Substitutions in a nanobody designed against a Crenobacter HemN C-terminal domain-containing protein

Target sequence: MPYFVDTLIAGQQRPDEATRLRRQKFTLALLEALDECAVHGMPATLFINACTPYGLRPPDAERFLAELTGQGLIAACEGTLKITLAGQHQRAQLAAHLS

Starting nanobody sequence: QVQLVESGGGLVQAGGSLRLSCAASGNVLPSGTVGWYRQTPGSQRELVATIRSSKRSEAGNTNYVDSVKGRFTISGDNAKNTVYLQMSSLKPEDTAVYYCNLKFKLYGIDSEADYWGQGTQVTVSS

Modelled complex:
């Protein structure tokens, strides 16, 4: 169940397990951070800048955020990210899965 | 771009009080751990106090260096996107430049980023 743009290229192929797990960890990290600041939200640039040293370059991070927005897990308004109800459910499922 | 601005420093006599403020551009302070550090000439910056907001606790989790416990109180006002350091019973050894810091972590990937203000001078005269 890849959400990253790079996974659209190979027909039946999917990312190897390490790549998929790492992307799940980025998703959980974002949703957990947004859960902590649900009332106020979080600037998207704060997430993007924090991810760059860990292998998610800014253009890839922007596509990642757009993908999560399109799936209804987060909302973006004027550069501020907030978690949705669907995002809260996905956060809980990922937390249980990755524990 | 995260910008932190300290205010409230100045000259005060020993035994007096000051309140430092740290205001942030954007709504960033609830996203991480906010700390006050202080530095004297020739020394490294030292931690004074931290606060981390939590959805479970309005007061947040606070921590203090031993030399200021009972005299300094760190608190936040999320509505004003501001964190405070209330300093009471000030001593000449509290004289320093005080800096606000925001540490932002994404715990699932162990990411950490630091943001610093420009600092505000506190001078405690005997």
């Amino acid at each position: 169940m890849p959400y990253f743009v790079d996974t659209l290229i190979a027909g039946q192929q999917r990312p190897d397990e390490a790549t998929r797990l790492r992307r799940q960890k980025f998703t959980l990290a974002l949703l957990e951070a947004l859960d902590e600041c649900a009332v106020h939200g979080m600037p998207a640039t704060l997430f993007i800048n924090a991810c760059t040293p860990y292998g998610l370059r800014p253009p890839d991070a922007e596509r990642f955020l757009a993908e999560l927005t399109g799936q209804g897990l987060i909302a973006a308004c004027e550069g501020t990210l907030k978690i949705t109800l669907a995002g809260q459910h996905q956060r809980a499922q990922l937390a249980a899965h990755l524990s | 771009q995260v910008q932190l601005v300290e205010s409230g420093g100045g000259l005060v006599q020993a035994g007096g009080s000051l309140r430092l403020s740290c205001a942030a551009s954007g709504n960033v302070l609830p996203s991480g751990t906010v700390g006050w550090y202080r530095q004297t000439p020739g020394s490294q910056r030292e931690l004074v106090a931290t606060i981390r907001s939590s959805k479970r606790s309005e007061a947040g989790n606070t921590n203090y260096v031993d030399s200021v416990k009972g005299r300094f109180t760190i608190s936040g006002d999320n509505a004003k996107n501001t964190v405070y350091l209330q300093m009471s019973s000030l001593k000449p050894e509290d004289t320093a430049v005080y800096y606000c810091n925001l540490k932002f972590k994404l715990y699932g990937i162990d990411s950490e980023a630091d943001y610093w203000g420009q600092g505000t001078q506190v001078t405690v005269s005997s």

The site on the target was largely helical, spanning K25 to C37 and L46 to C51, with a loop carrying H40 to P43 in between and Y54 just beyond. The nanobody met the loop mainly with CDR1, the acidic D35 with CDR2, and the helices with CDR3. Numbering runs sequentially along each chain rather than following an antibody scheme.

All structures and all effects of sequence changes came from prediction, not measurement. Each trial was compared with the parent sequence, the best design up to that point.

The first trial, S31A in CDR1, was predicted to bind more tightly. The serine had only grazed target C37, G41, M42 and L46, whereas alanine packed against M42. A methyl group probably suits this nonpolar spot better than a hydroxyl. Binder K55 also gained a backbone hydrogen bond with target E36, while framework N78 left target H40. S31A was carried forward.

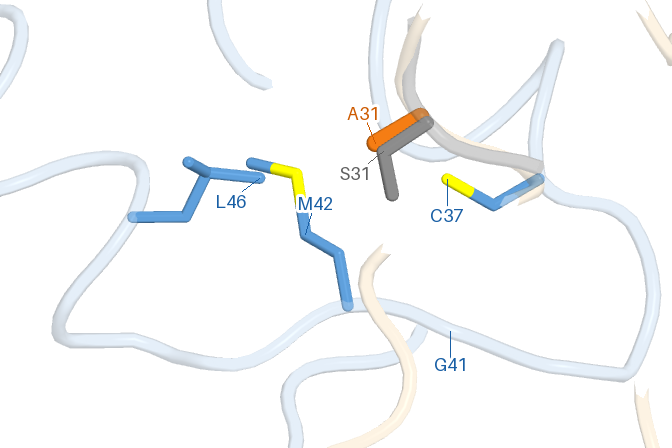
S31A near target C37, G41, M42 and L46, with the old side chain gray, the new one orange and target residues blue. Dashes in these pictures mark polar contacts in a single prediction; only those that persist from model to model count as bonds in the text.

With V28F/S54Y, predicted affinity decreased sharply. In CDR1, phenylalanine lay against target P43 and L46 just as valine had. In CDR2, serine had brushed target E36, but tyrosine found no steady partner, and binder K55 lost its backbone bond to E36. The loss could not be assigned to either substitution.

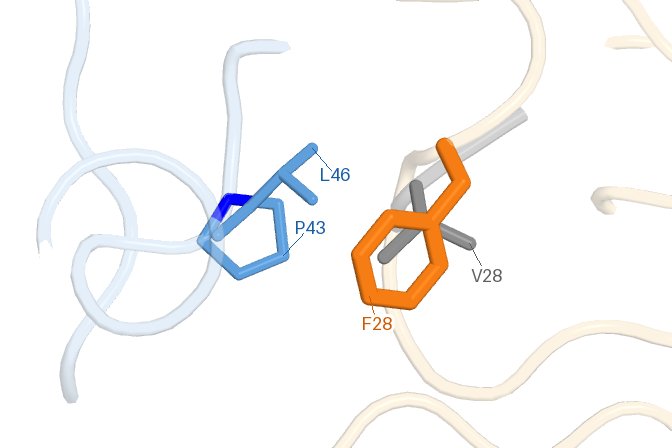
V28F beside target P43 and L46.

F104P, in CDR3, was predicted to bind much more weakly. The phenylalanine had rested on target M42, L46 and A50, and with proline the model could not place the nanobody reliably. Proline removes the broad aromatic surface and restricts the backbone, either of which could have mattered.

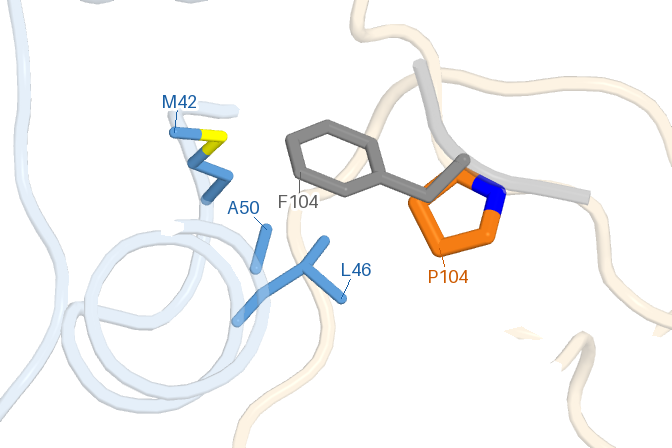
F104P overlaid on the parent's pose, with target M42, L46 and A50.

S54R lowered predicted affinity. Despite its positive charge, arginine only brushed target E36, as serine had, and formed no salt bridge. Binder K55 lost its backbone bond to E36 and binder I109 slipped off target A29, although binder F104 reached target A33. A nearby opposite charge was evidently not enough.

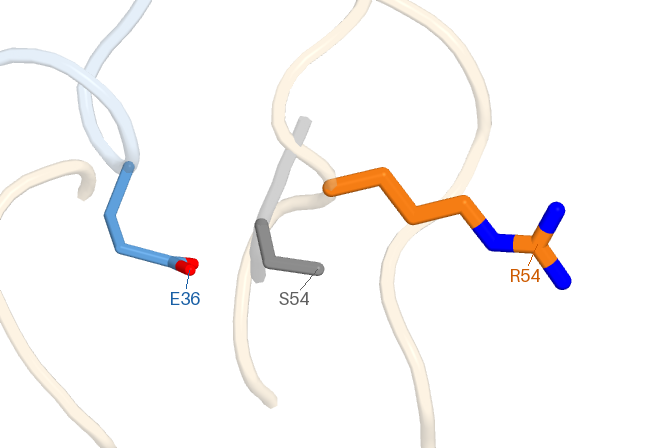
S54R beside target E36.

The CDR3 pair I109V/D110F brought a large decrease in predicted affinity. The isoleucine had covered target K25, F26 and A29, and the aspartate's backbone had hydrogen-bonded to target Y54. The variant had no dependable binding geometry, so the shorter branch and the new ring could not be judged separately.

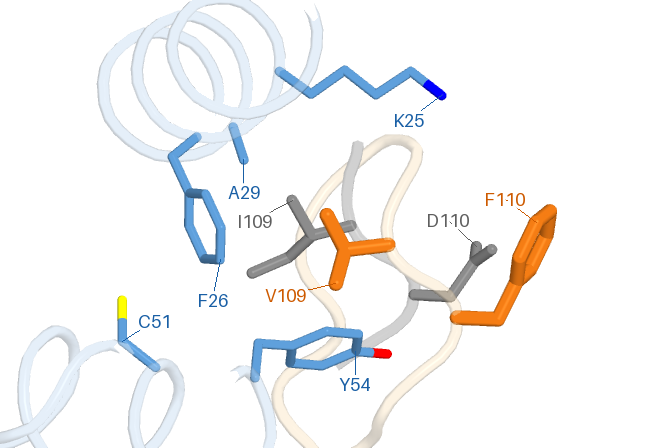
I109V/D110F with target K25, F26, A29, C51 and Y54.

Y115L, at the end of CDR3, was predicted to bind far more weakly. Leucine kept the tyrosine's contact with target L46, but the interface shifted. Binder V2, F104 and A113 gained packing, while binder N27 and K55 lost hydrogen bonds and A31 left target M42. The tyrosine may have helped position the other loops.

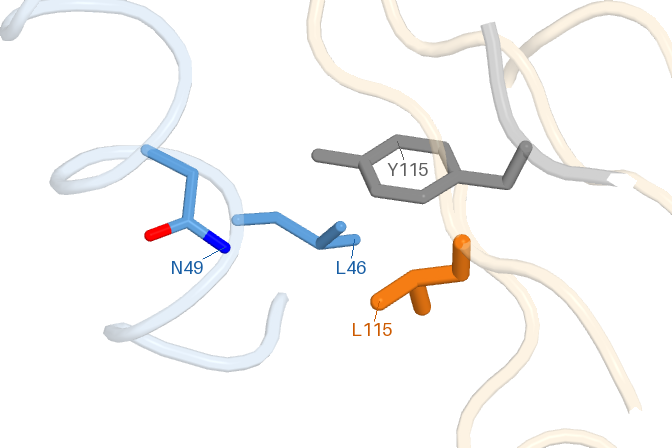
Y115L near target L46 and N49.

V28A left predicted affinity essentially unchanged. Alanine still touched target P43 but fell short of L46, and small gains and losses elsewhere accompanied the change. Valine's extra reach therefore seemed dispensable, though the parent sequence kept it.

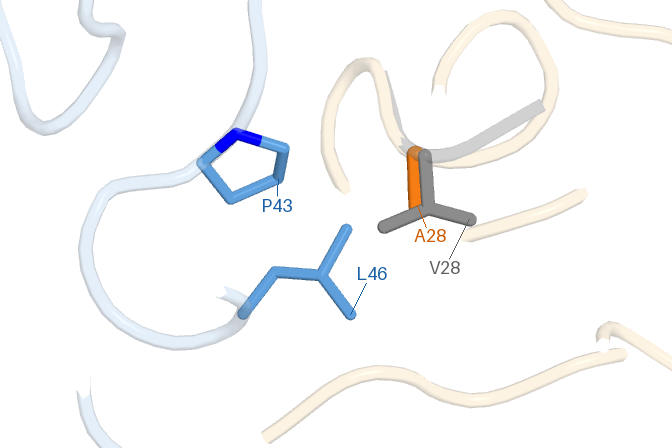
V28A beside target P43 and L46.

For F104L, predicted affinity fell steeply. The nanobody no longer settled convincingly on the target. Leucine is hydrophobic and lacks proline's backbone restriction, so the size or flat shape of the ring was probably what the target's M42, L46 and A50 patch required.

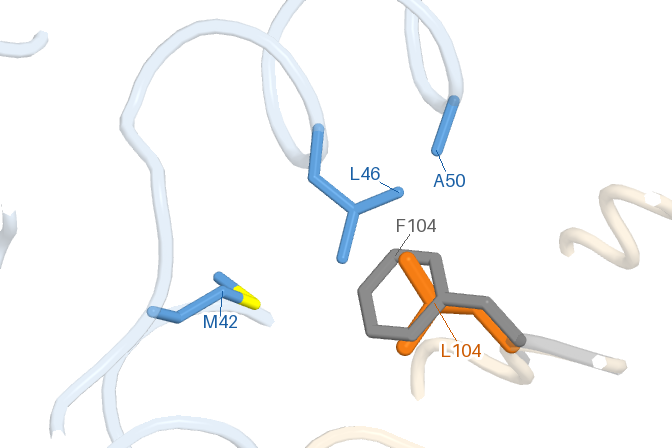
F104L with target M42, L46 and A50.

G108V, in CDR3, increased predicted affinity. Glycine had made only glancing contact with target K25 and A29, whereas valine packed against both and against target L28. It appeared to cover unused helix surface, where even lysine offers a nonpolar stem. The parent sequence became S31A/G108V.

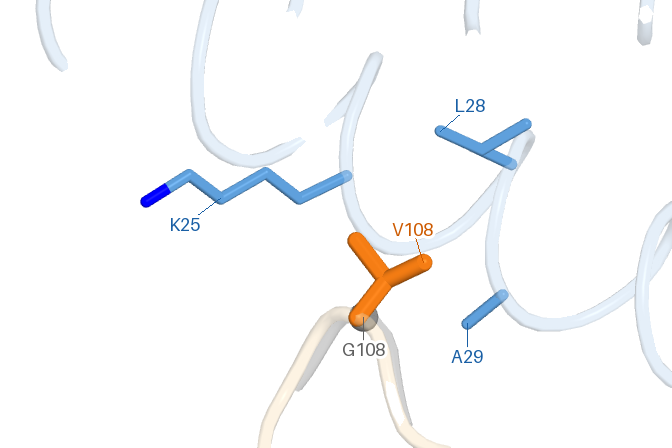
G108V with target K25, L28 and A29.

L106I, also in CDR3, was predicted to bind much more weakly. Leucine had nestled among target A29, F47 and A50, and isoleucine gave no trustworthy complex. The two have the same volume, but isoleucine branches closer to the backbone, which suggested a fit sensitive to shape.

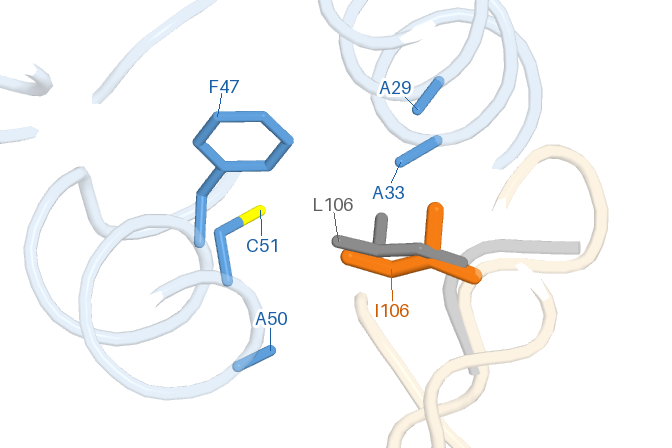
L106I among target A29, A33, F47, A50 and C51.

V28I/I109S caused a large drop in predicted affinity. Binder V28 had touched target P43 and L46, and I109 had spanned target K25, F26, A29 and Y54. The variant's placement was uncertain. Stripping that broad hydrophobic contact down to a serine was a plausible cause, but neither substitution was tested alone.

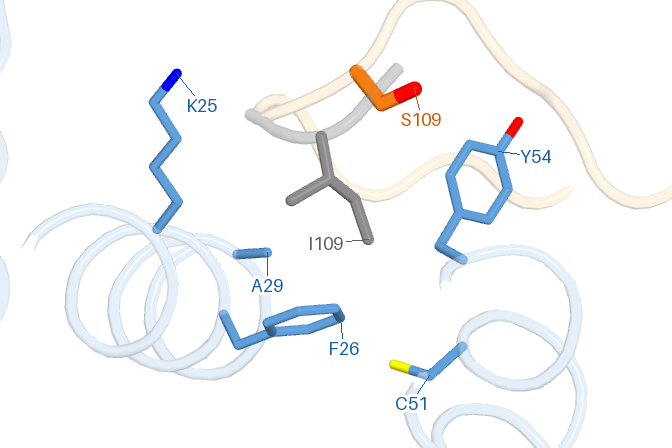
I109S overlaid on the parent's pose, with target K25, F26, A29, C51 and Y54.

The CDR1 variant N27S was predicted to bind more weakly. Asparagine had hydrogen-bonded to the backbone of target H40, while serine merely skimmed the loop from H40 to P43, presumably too short to make that bond. Binder P30 gained target C37, and binder V28 lost target L46.

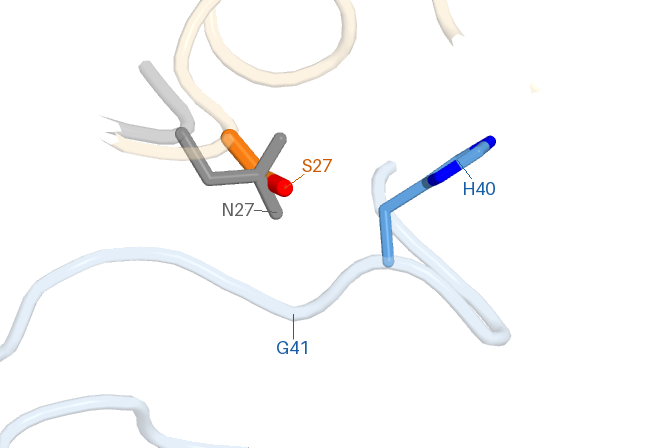
N27S beside target H40 and G41.

Predicted affinity decreased greatly with K55M/L106I. The CDR2 lysine had lain against target D35 and E36 and formed a salt bridge with D35, which neutral methionine cannot do. No reliable complex emerged, but L106I alone had already had that effect, leaving the lysine's contribution unresolved.

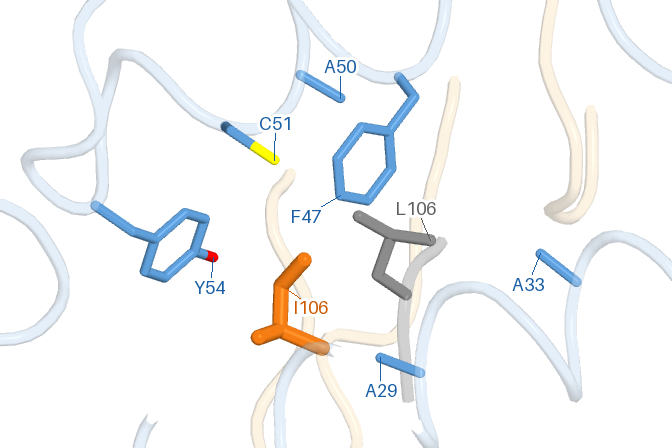
L106I with target A29, A33, F47, A50, C51 and Y54.

N27S/L106S was likewise predicted to bind far more weakly, and the model found no convincing arrangement. N27S alone had been less damaging, so replacing the leucine that sat among target A29, F47 and A50 with a small polar residue probably added to the loss.

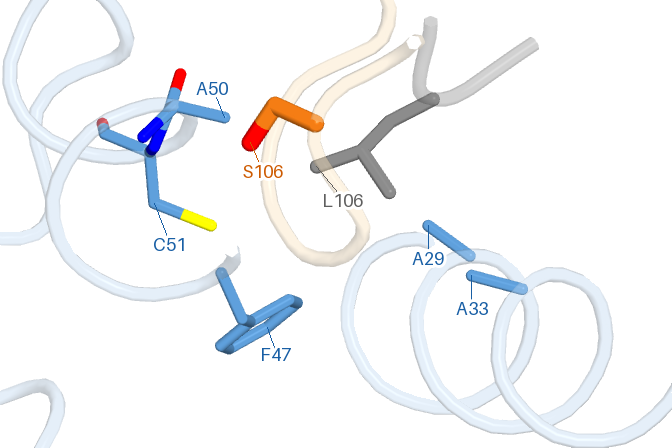
L106S overlaid on the parent's pose, with target A29, A33, F47, A50 and C51.

F104T sharply reduced predicted affinity. In this parent the ring covered target A33 as well as M42, L46 and A50, and with threonine the binding mode became uncertain. As with proline and leucine, a smaller, nonaromatic side chain seemed unable to fill the patch.

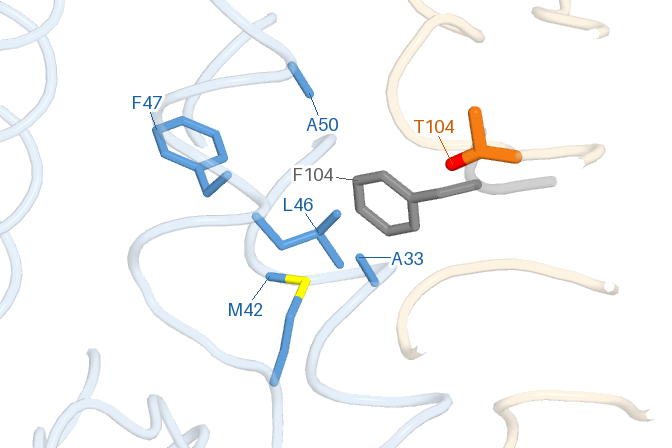
F104T with target A33, M42, L46, F47 and A50.

L106I/V108W was predicted to bind much more weakly. It altered both residues flanking binder Y107, which together had covered target K25, L28, A29, F47 and A50, and it yielded no credible complex. Since L106I could account for this alone, little was learned about tryptophan at 108.

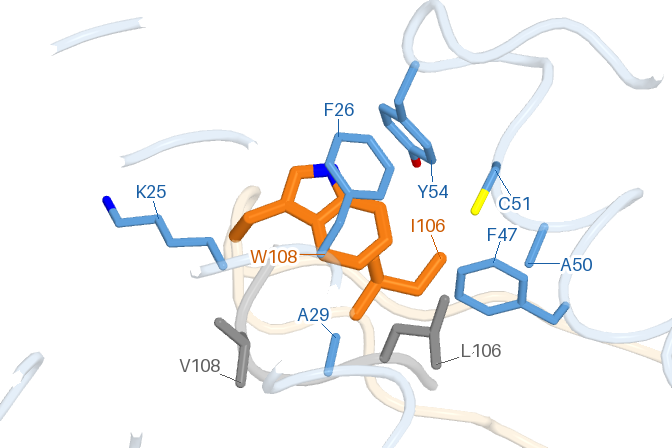
L106I/V108W with target K25, F26, A29, F47, A50, C51 and Y54.

With D110T, predicted affinity decreased. Threonine preserved the backbone hydrogen bond to target Y54, and the only contact lost was the distant one between binder V28 and target L46. The contacts did not explain the result.

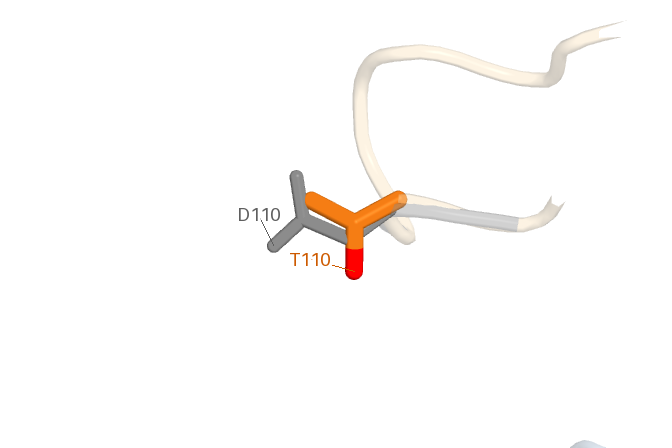
D110T, with no target residue close enough to be drawn.

N27T led to a large decrease in predicted affinity. Like serine, threonine only skimmed target H40 to P43 and missed the backbone bond to H40. Binder A31 also came off target M42. Neither short hydroxyl side chain appeared able to replace the longer amide.

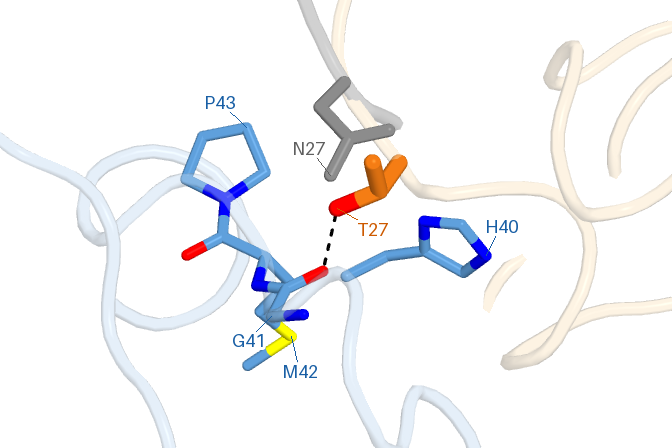
N27T beside target H40, G41, M42 and P43.

P30S/Y107R was predicted to bind more tightly. In CDR1, serine kept the proline's contact with target H40 and added C37. In CDR3, tyrosine had lacked a steady partner, whereas arginine formed a salt bridge with target E32. Binder V28 lost target L46. The new charge pair was a plausible source of the gain, but the substitutions were not separated, and both were carried forward.

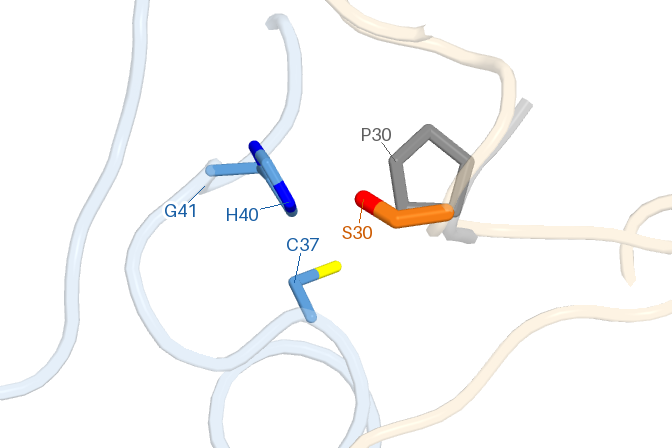
P30S with target C37, H40 and G41.

The best design overall was P30S/S31A/Y107R/G108V. It had a confidently modelled interface and was predicted to bind far more tightly than the starting nanobody.

Final sequence: QVQLVESGGGLVQAGGSLRLSCAASGNVLSAGTVGWYRQTPGSQRELVATIRSSKRSEAGNTNYVDSVKGRFTISGDNAKNTVYLQMSSLKPEDTAVYYCNLKFKLRVIDSEADYWGQGTQVTVSS

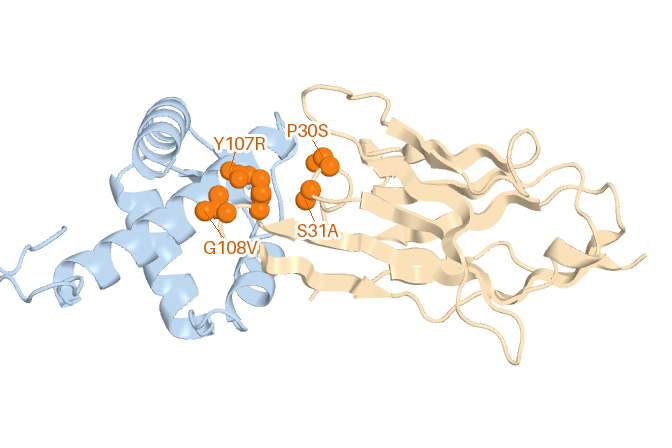
The final complex, with the target pale blue, the binder pale orange and the side chains that differ from the start as orange spheres.

For this target, the predictions favored a closely fitted hydrophobic CDR3. That meant the ring of binder F104 on target M42, L46 and A50, the particular shape of L106 among target A29, F47 and A50, and Y115 against target L46. A compact nonpolar residue at 108 helped cover target K25, L28 and A29. Binder I109, on target K25, F26 and Y54, also looked worth keeping, although it was changed only in pairs.

Around that core, the predictions favored asparagine at binder 27, alanine at 31 against target M42, and aspartate over threonine at 110, while 28 tolerated valine or alanine. The best design also had serine at 30 and paired K55 and R107 with target D35 and E32, though none of these was tested alone. The changes to avoid were smaller side chains at 104 or 115, isoleucine at 106, short hydroxyl side chains at 27, and arginine at 54. Predicted gains came from positions that had been making little contact, while the established anchors were best left alone.